# Fitting a nanobody to a strand edge and its flanking helices

How does a binder hold a surface where greasy side chains, backbone hydrogen-bonding groups and flexible charges sit side by side? Covering one kind of group can mean burying another without a partner. That is the problem at this site on TeaD, a bacterial TRAP-T-associated universal stress protein.

The target sequence is: MRRVLVAFDGSEPSKKALEKVIKFSQKNSSIFVLYVIDEGEIKWPSRIDISLIWSGNIDELEKNMLEIHKEYANRILKQAESIAKKNKRKVKTICEIGFPPDKIVEVAERLKCDLIAVGSTSRLAFEFILGSVAQKVVLKSKIPVLVVKQS

Our starting nanobody is: QVQLQESGGGLVQAGGSLRLSCATSTHTTSRHNMAWFRQAPGKEREFVAVLSWTGGSTDYANSVKNRFTISRDNAKNTVYLQMNSLKPEDTAVYYCAASIYTGLLRDPEDYDNWGQGTQVTVSS

Here is the predicted structure of the unmutated complex.
């Protein structure tokens, strides 16, 4: 039985990665779709002068940013469910908060996945086949990693 | 480690109300979908309610719709089930459950952490 974790962020490369996994998986395979809320994007860096766009409390801004990212995560994972539904497949969706490469590997190990699928993050397939998140997942993972290219 | 402990069960007359609480480990309610299930004697465990942590969406079994409300307090690491207009057929052991999955899932097999249960008895 194949257990596949698809790293998904709603981008076209991640959508193509999901579609490829669905197409090539046996009907009894388990497909998990993971979106990671990047902690680095939630915290407003104190090194940036936010007074140009925000005059309120910085802690309040960070709380609002997290809730915005949670709502975005929900919308993104519903897109993944819709893609699966159109292909008459069921997926299990997961959301984590953290550093995306670490969380992708951690969740795949916790779910005992035998494959991690990621999309390309570039317009030039060779130069971007190992984009930042994909490169770090390939380097960190003991689980086989499928990088799905854009043509 | 996820740990779940239910409380607030008891005996109540039909038409009455109870609020169940589920104390959870730190960060459980803020990072897991939380659900309530129930099991009457001689029956299989059945879905009652689920609450998503990422969008606040909820789903309810048809038998409890408009009578039960699931909620959470992340600061207290607690999930609640407010049960109003109770009926004798609501008599069951009620279980709190947590899942890493974000879908509004009704199958007990999709929940990997469970409490010990609390008895609710609704008398005529």
């Amino acid at each position: 039985m194949r257990r596949v974790l698809v790293a998904f962020d709603g981008s076209e490369p991640s959508k193509k990665a999901l579609e490829k996994v669905i197409k090539f998986s046996q009907k009894n395979s388990s497909i998990f779709v993971l979106y990671v809320i990047d902690e680095g994007e939630i915290k407003w860096p104190s090194r940036i002068d936010i007074s140009l766009i925000w005059s309120g409390n910085i802690d309040e801004l960070e709380k609002n940013m997290l809730e915005i990212h949670k709502e975005y995560a929900n919308r993104i994972l519903k897109q993944a469910e819709s893609i699966a539904k159109k292909n008459k497949r069921k997926v299990k969706t997961i959301c984590e908060i953290g550093f995306p490469p670490d969380k992708i590997v951690e969740v795949a190990e916790r779910l005992k996945c035998d494959l991690i699928a990621v999309g390309s993050t570039s317009r030039l397939a060779f130069e971007f086949i190992l984009g930042s998140v994909a490169q770090k997942v390939v380097l960190k993972s003991k689980i086989p990693v499928l990088v799905v290219k854009q043509s | 480690q996820v740990q779940l402990q239910e409380s607030g069960g008891g005996l109540v007359q039909a038409g009455g109300s109870l609020r169940l609480s589920c104390a959870t480990s730190t960060h459980t309610t803020s990072r897991h979908n939380m659900a309530w299930f129930r099991q009457a004697p001689g029956k299989e465990r059945e879905f009652v309610a689920v609450l998503s942590w990422t969008g606040g969406s909820t789903d309810y079994a048809n038998s409890v719709k408009n009578r039960f409300t699931i909620s959470r307090d992340n600061a207290k690491n607690t999930v609640y089930l407010q049960m109003n207009s109770l009926k004798p057929e609501d008599t069951a052991v009620y279980y709190c459950a947590a899942s890493i999955y974000t879908g509004l899932l009704r199958d007990p097999e999709d929940y990997d952490n469970w409490g010990q249960g609390t008895q609710v008895t609704v008398s005529s």

Residues are numbered sequentially along each chain, not by an antibody scheme. Every structure and every change in binding here is a computer prediction, with nothing measured at the bench.

At the start, the binder's R31 in CDR1 and W53 and T54 in CDR2 gather around target K70, C95 and I97. In CDR3, I100 meets target L111, Y101 and T102 lie along the strand from K92 to C95, and D110 pairs with K92. Each design makes substitutions in the parent, the best binder so far.

## 1. G55->T + T102->M

Predicted engagement of the target wanes sharply. Methionine keeps the backbone hydrogen bond to target T93 but loses threonine's other bonds there, and turns from I94 and C95 toward N74. T55 only grazes that asparagine. The binder shifts, and its R31 and W53 give up contacts, though we cannot say which substitution is responsible.

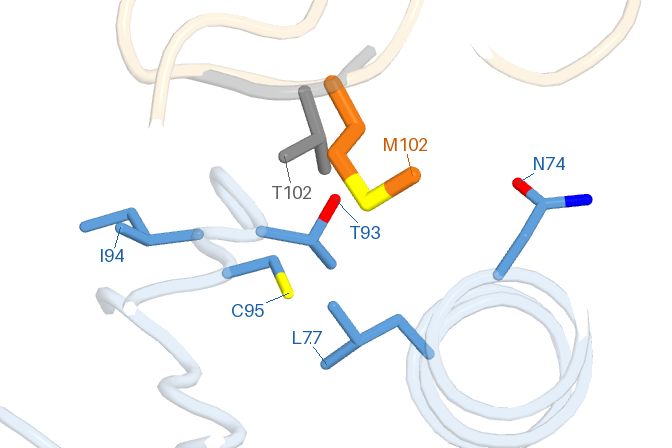
T102->M near target N74, T93, I94 and C95, with the old side chain gray, the new one orange and target residues blue. In every panel, a dashed line is a polar contact in that particular model; the description keeps to bonds found in a majority of the models.

## 2. W53->R + D110->F

With these in place, modelled binding is much weaker than the parent's. Arginine finds target E96 and the backbone of C95, but abandons tryptophan's packing against K70, C95 and I97. Phenylalanine touches target K90 and K92 without aspartate's salt bridge. The binder moves, and its new polar contacts apparently fail to compensate.

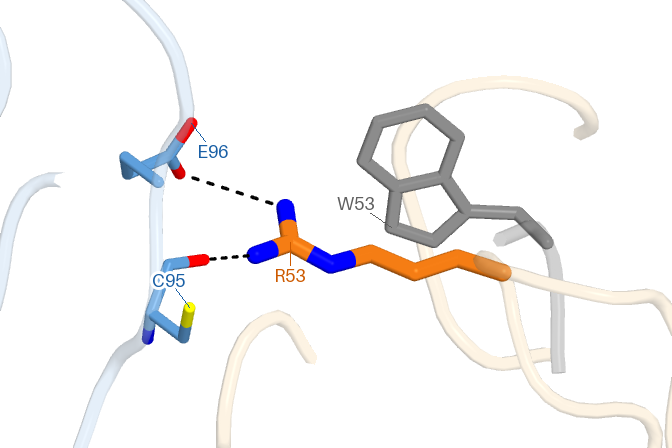
W53->R with target C95 and E96, the old binder laid onto the new pose.

## 3. R31->W + D110->S

This pair is expected to lower affinity greatly. The arginine rests against target I97 in the parent, and serine lacks the charge that pairs with K92. The variant has no reliable placement, so its contacts cannot explain more.

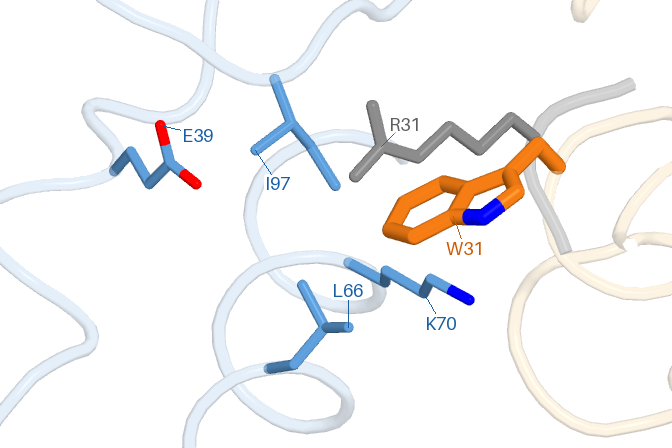
R31->W with target E39, L66, K70 and I97.

## 4. G55->E + Y101->F

In this variant, predicted recognition of the target is better. Phenylalanine keeps tyrosine's contacts with target F32, K92 and I94 and adds L111, so shedding the hydroxyl may suit this largely nonpolar patch. E55 only brushes target N74, while the binder's W53 gains a backbone hydrogen bond to K70. The substitutions share the credit, and this becomes the parent.

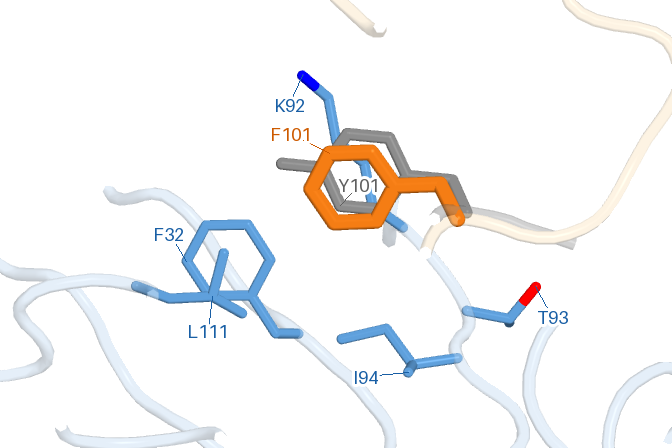
Y101->F among target F32, K92, T93, I94 and L111.

## 5. T54->I + T102->L

Computed engagement intensifies. Isoleucine gives up threonine's hydrogen bonds to target N74 and instead nestles against K70, N74 and C95, while the binder's E55 now bonds to N74. Leucine keeps the backbone bond to target T93 and the packing along T93, I94 and C95. Nonpolar coverage plausibly repays the lost hydroxyls. We carry both forward, in a parent whose E55 also pairs with target K78.

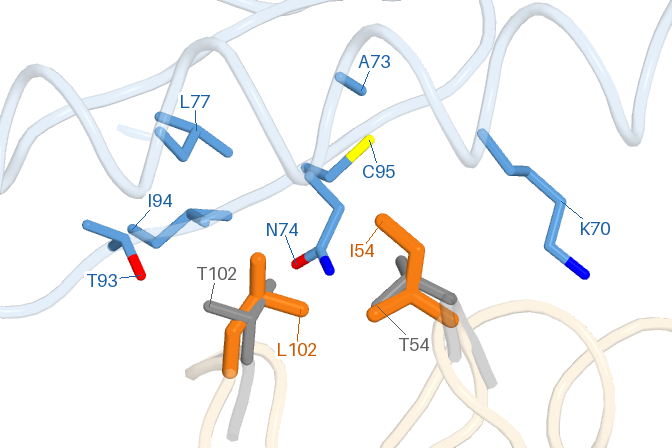
T102->L + T54->I with target K70, N74, T93, I94 and C95.

## 6. I54->Y + I100->L

Here binding is predicted to be far weaker than the parent's. Tyrosine hydrogen-bonds to the target backbone at K70 and N74 but leaves C95, and the binder's E55 loses its salt bridge. Leucine keeps isoleucine's contacts with target I94 and L111 and adds R110. The visible losses lie in CDR2, suggesting that the ring fits poorly.

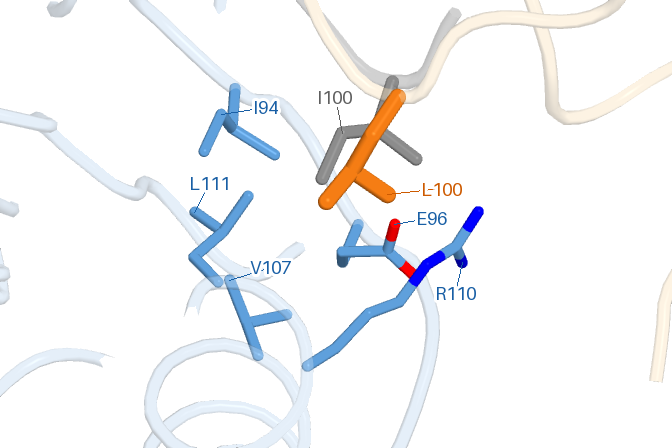
I100->L beside target I94, R110 and L111.

## 7. R31->H + F101->L

These substitutions are expected to cut affinity steeply. Histidine still meets target I97, and leucine still meets F32, K92 and I94, but it no longer reaches L111. That gap may matter, although the contacts hardly explain so large a drop.

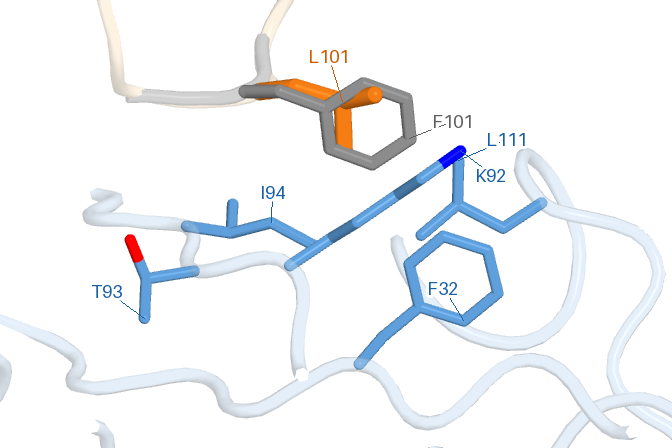
F101->L with target F32, K92, I94 and L111.

## 8. R31->A + D112->Y

Modelled recognition is poorer. Alanine loses arginine's contact with target I97. In CDR3, tyrosine reaches target L111 where aspartate had no lasting partner, yet the added contact does not rescue the pair.

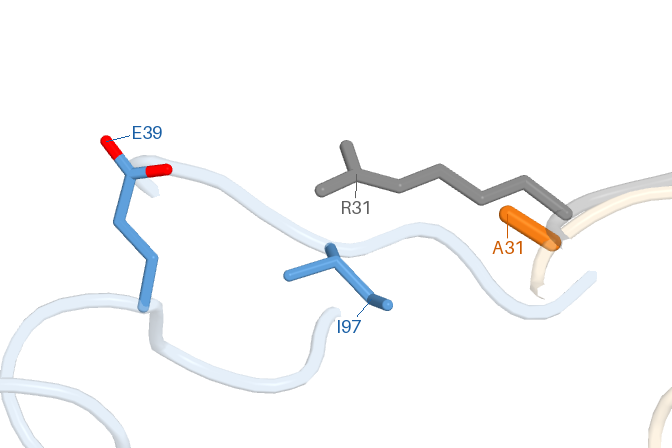
R31->A near target E39 and I97.

## 9. I100->M + D110->Y

Predicted engagement falls away steeply. We lose both the branched side chain against target I94 and L111 and the charge facing K92. The binder cannot be placed with confidence, so the cause stays open.

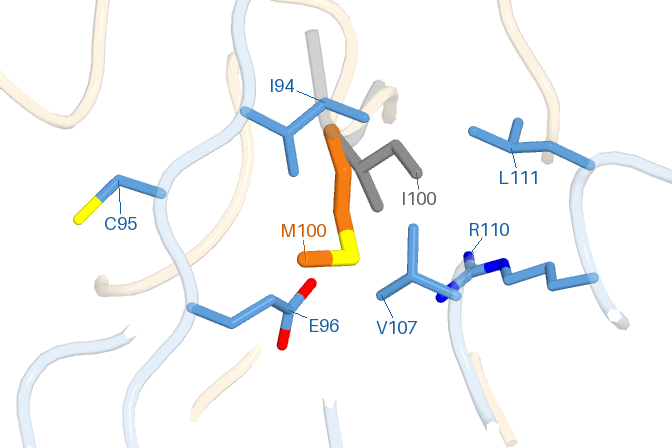
I100->M near target I94, R110 and L111, the variant laid onto the earlier design's pose.

## 10. L102->K + N113->M

With this pair, computed binding is weaker than the parent's. Lysine keeps the backbone bond to target T93 but leaves I94 and C95 for the helix, touching L77, bonding to N74 and pairing with E81. The binder's E55 loses target K78, and M113, at a previously idle CDR3 position, just skims R110. A new salt bridge need not bring a net gain.

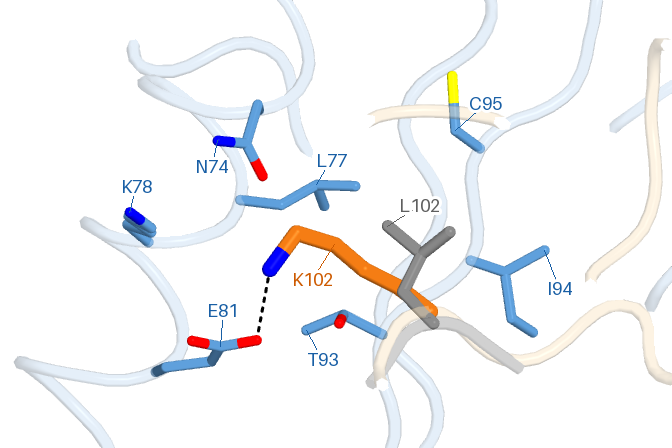
L102->K with target N74, L77, E81 and T93.

## 11. W53->N + I100->D

Affinity is expected to drop a long way. Small polar side chains replace the tryptophan against target K70, C95 and I97 and the isoleucine against I94 and L111. No dependable pose emerges, but stripping both nonpolar contacts is a likely cause.

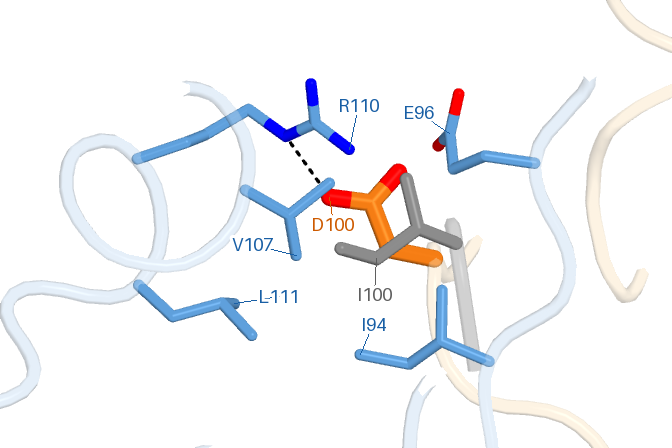
I100->D near target I94, E96, R110 and L111.

## 12. W53->M + E55->S

Predicted recognition is much poorer. Methionine holds none of tryptophan's contacts, so being hydrophobic does not seem enough here. Serine loses the bonds to target N74 and K78. The binder's H32 picks up target C95, but its R31 leaves I97 and approaches the like charge of R110.

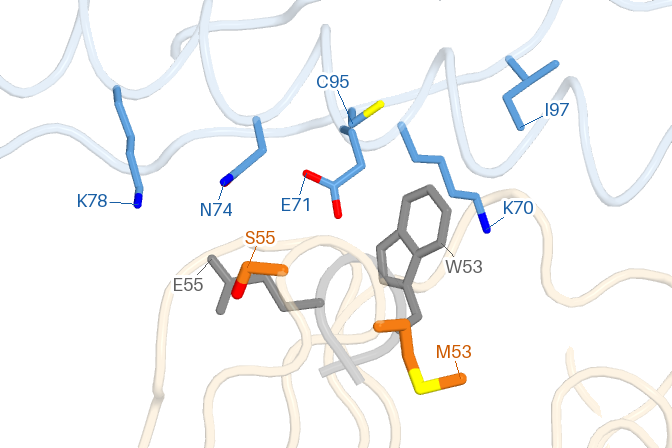
W53->M + E55->S with target K70, N74, K78, C95 and I97.

## 13. I100->R + F101->Y

Modelled engagement weakens greatly. Arginine keeps target L111 but loses I94 and sits near R110, where repulsion is likely. Tyrosine misses the L111 contact that phenylalanine makes, and the binder's L102 also slips off I94.

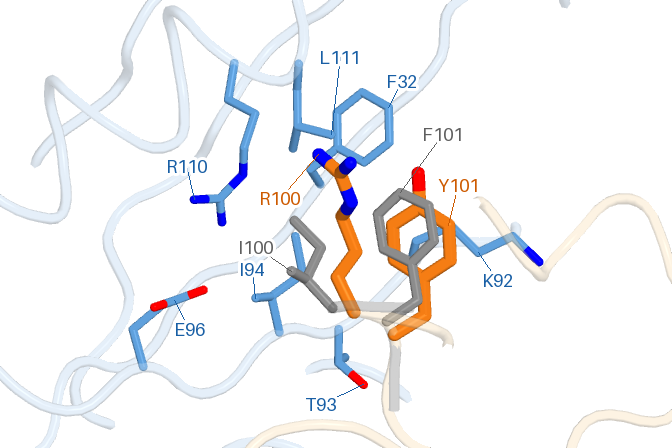
F101->Y + I100->R with target F32, K92, I94, R110 and L111.

## 14. E55->D + L102->R

Predicted binding is about the same as the parent's. The shorter aspartate keeps a hydrogen bond to target N74 but loses K78. Arginine leaves I94 and C95, retains the T93 backbone bond, and adds hydrogen bonds to N74 and T93 and a salt bridge to E81, though it nears K78. This network, richer than lysine's, may offset the losses. We keep the parent.

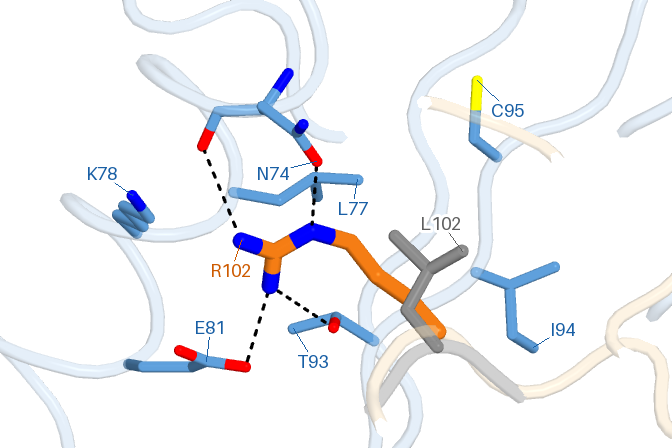
L102->R with target N74, L77, K78, E81 and T93.

## 15. R31->W + I54->Q

This combination is expected to reduce affinity markedly. Tryptophan spreads beyond target I97 to I37, L66, K70 and C95, but the binder's W53 loses I97 and its bond to K70, perhaps through crowding. Glutamine bonds to target N74 while leaving K70 and C95, and the binder's E55 loses its own N74 bond.

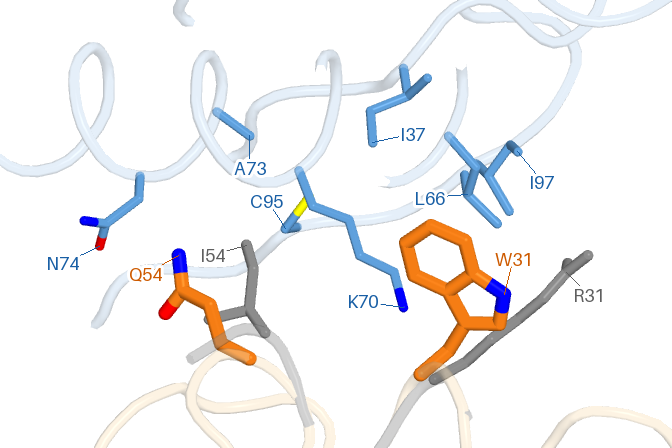
R31->W + I54->Q with target I37, L66, K70, N74, C95 and I97.

## 16. I54->V + F101->Y

Computed recognition is poorer. Valine touches the same target residues as isoleucine, with less bulk, and tyrosine again misses L111. Either could contribute, but the tyrosine fits a recurring pattern.

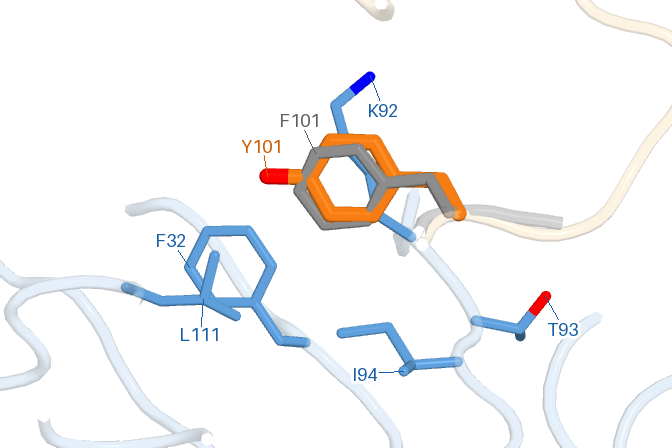
F101->Y with target F32, K92, I94 and L111.

## 17. R31->N + F101->L

Predicted engagement declines. Asparagine lets go of target I97 and leucine falls short of L111, while the binder's H32 gains a hydrogen bond to R110. The drop is milder than with H31 in design 7, which keeps I97, so that contact alone cannot explain position 31.

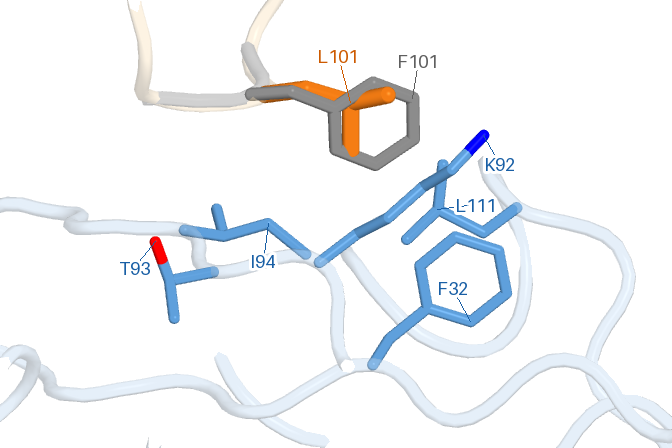
F101->L beside target F32, K92, I94 and L111.

## What this target wants

The best binder is design 5, carrying T54->I + G55->E + Y101->F + T102->L. It is predicted to bind far better than the start, with a confidently modelled interface.

Its sequence is: QVQLQESGGGLVQAGGSLRLSCATSTHTTSRHNMAWFRQAPGKEREFVAVLSWIEGSTDYANSVKNRFTISRDNAKNTVYLQMNSLKPEDTAVYYCAASIFLGLLRDPEDYDNWGQGTQVTVSS

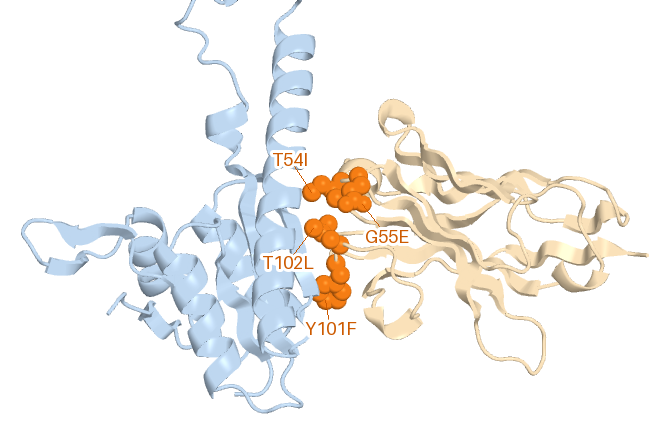
The final complex, target pale blue and binder pale orange, with side chains that differ from the start as orange spheres.

Because the substitutions come in pairs, each preference is an inference. The predictions favor well-fitted nonpolar side chains along the target's strand. In CDR2, that means W53 against K70, C95 and I97, and a branched I54 between C95 and the helix. In CDR3, it means I100 against I94 and L111, and F101 spanning F32 to L111, a reach that tyrosine and leucine lack. Binder position 102 bonds to the T93 backbone in every variant seen there. Leucine suits it, and arginine appears tolerated alongside D55.

Around this core, the predictions favor an acid at binder position 55 facing target N74, with glutamate also reaching K78, and D110 paired with K92. They also favor keeping R31 beside target I97. They argue against replacing W53, putting a charge at binder position 100, placing a ring or polar amide at 54, or gaining new contacts by displacing neighbouring ones.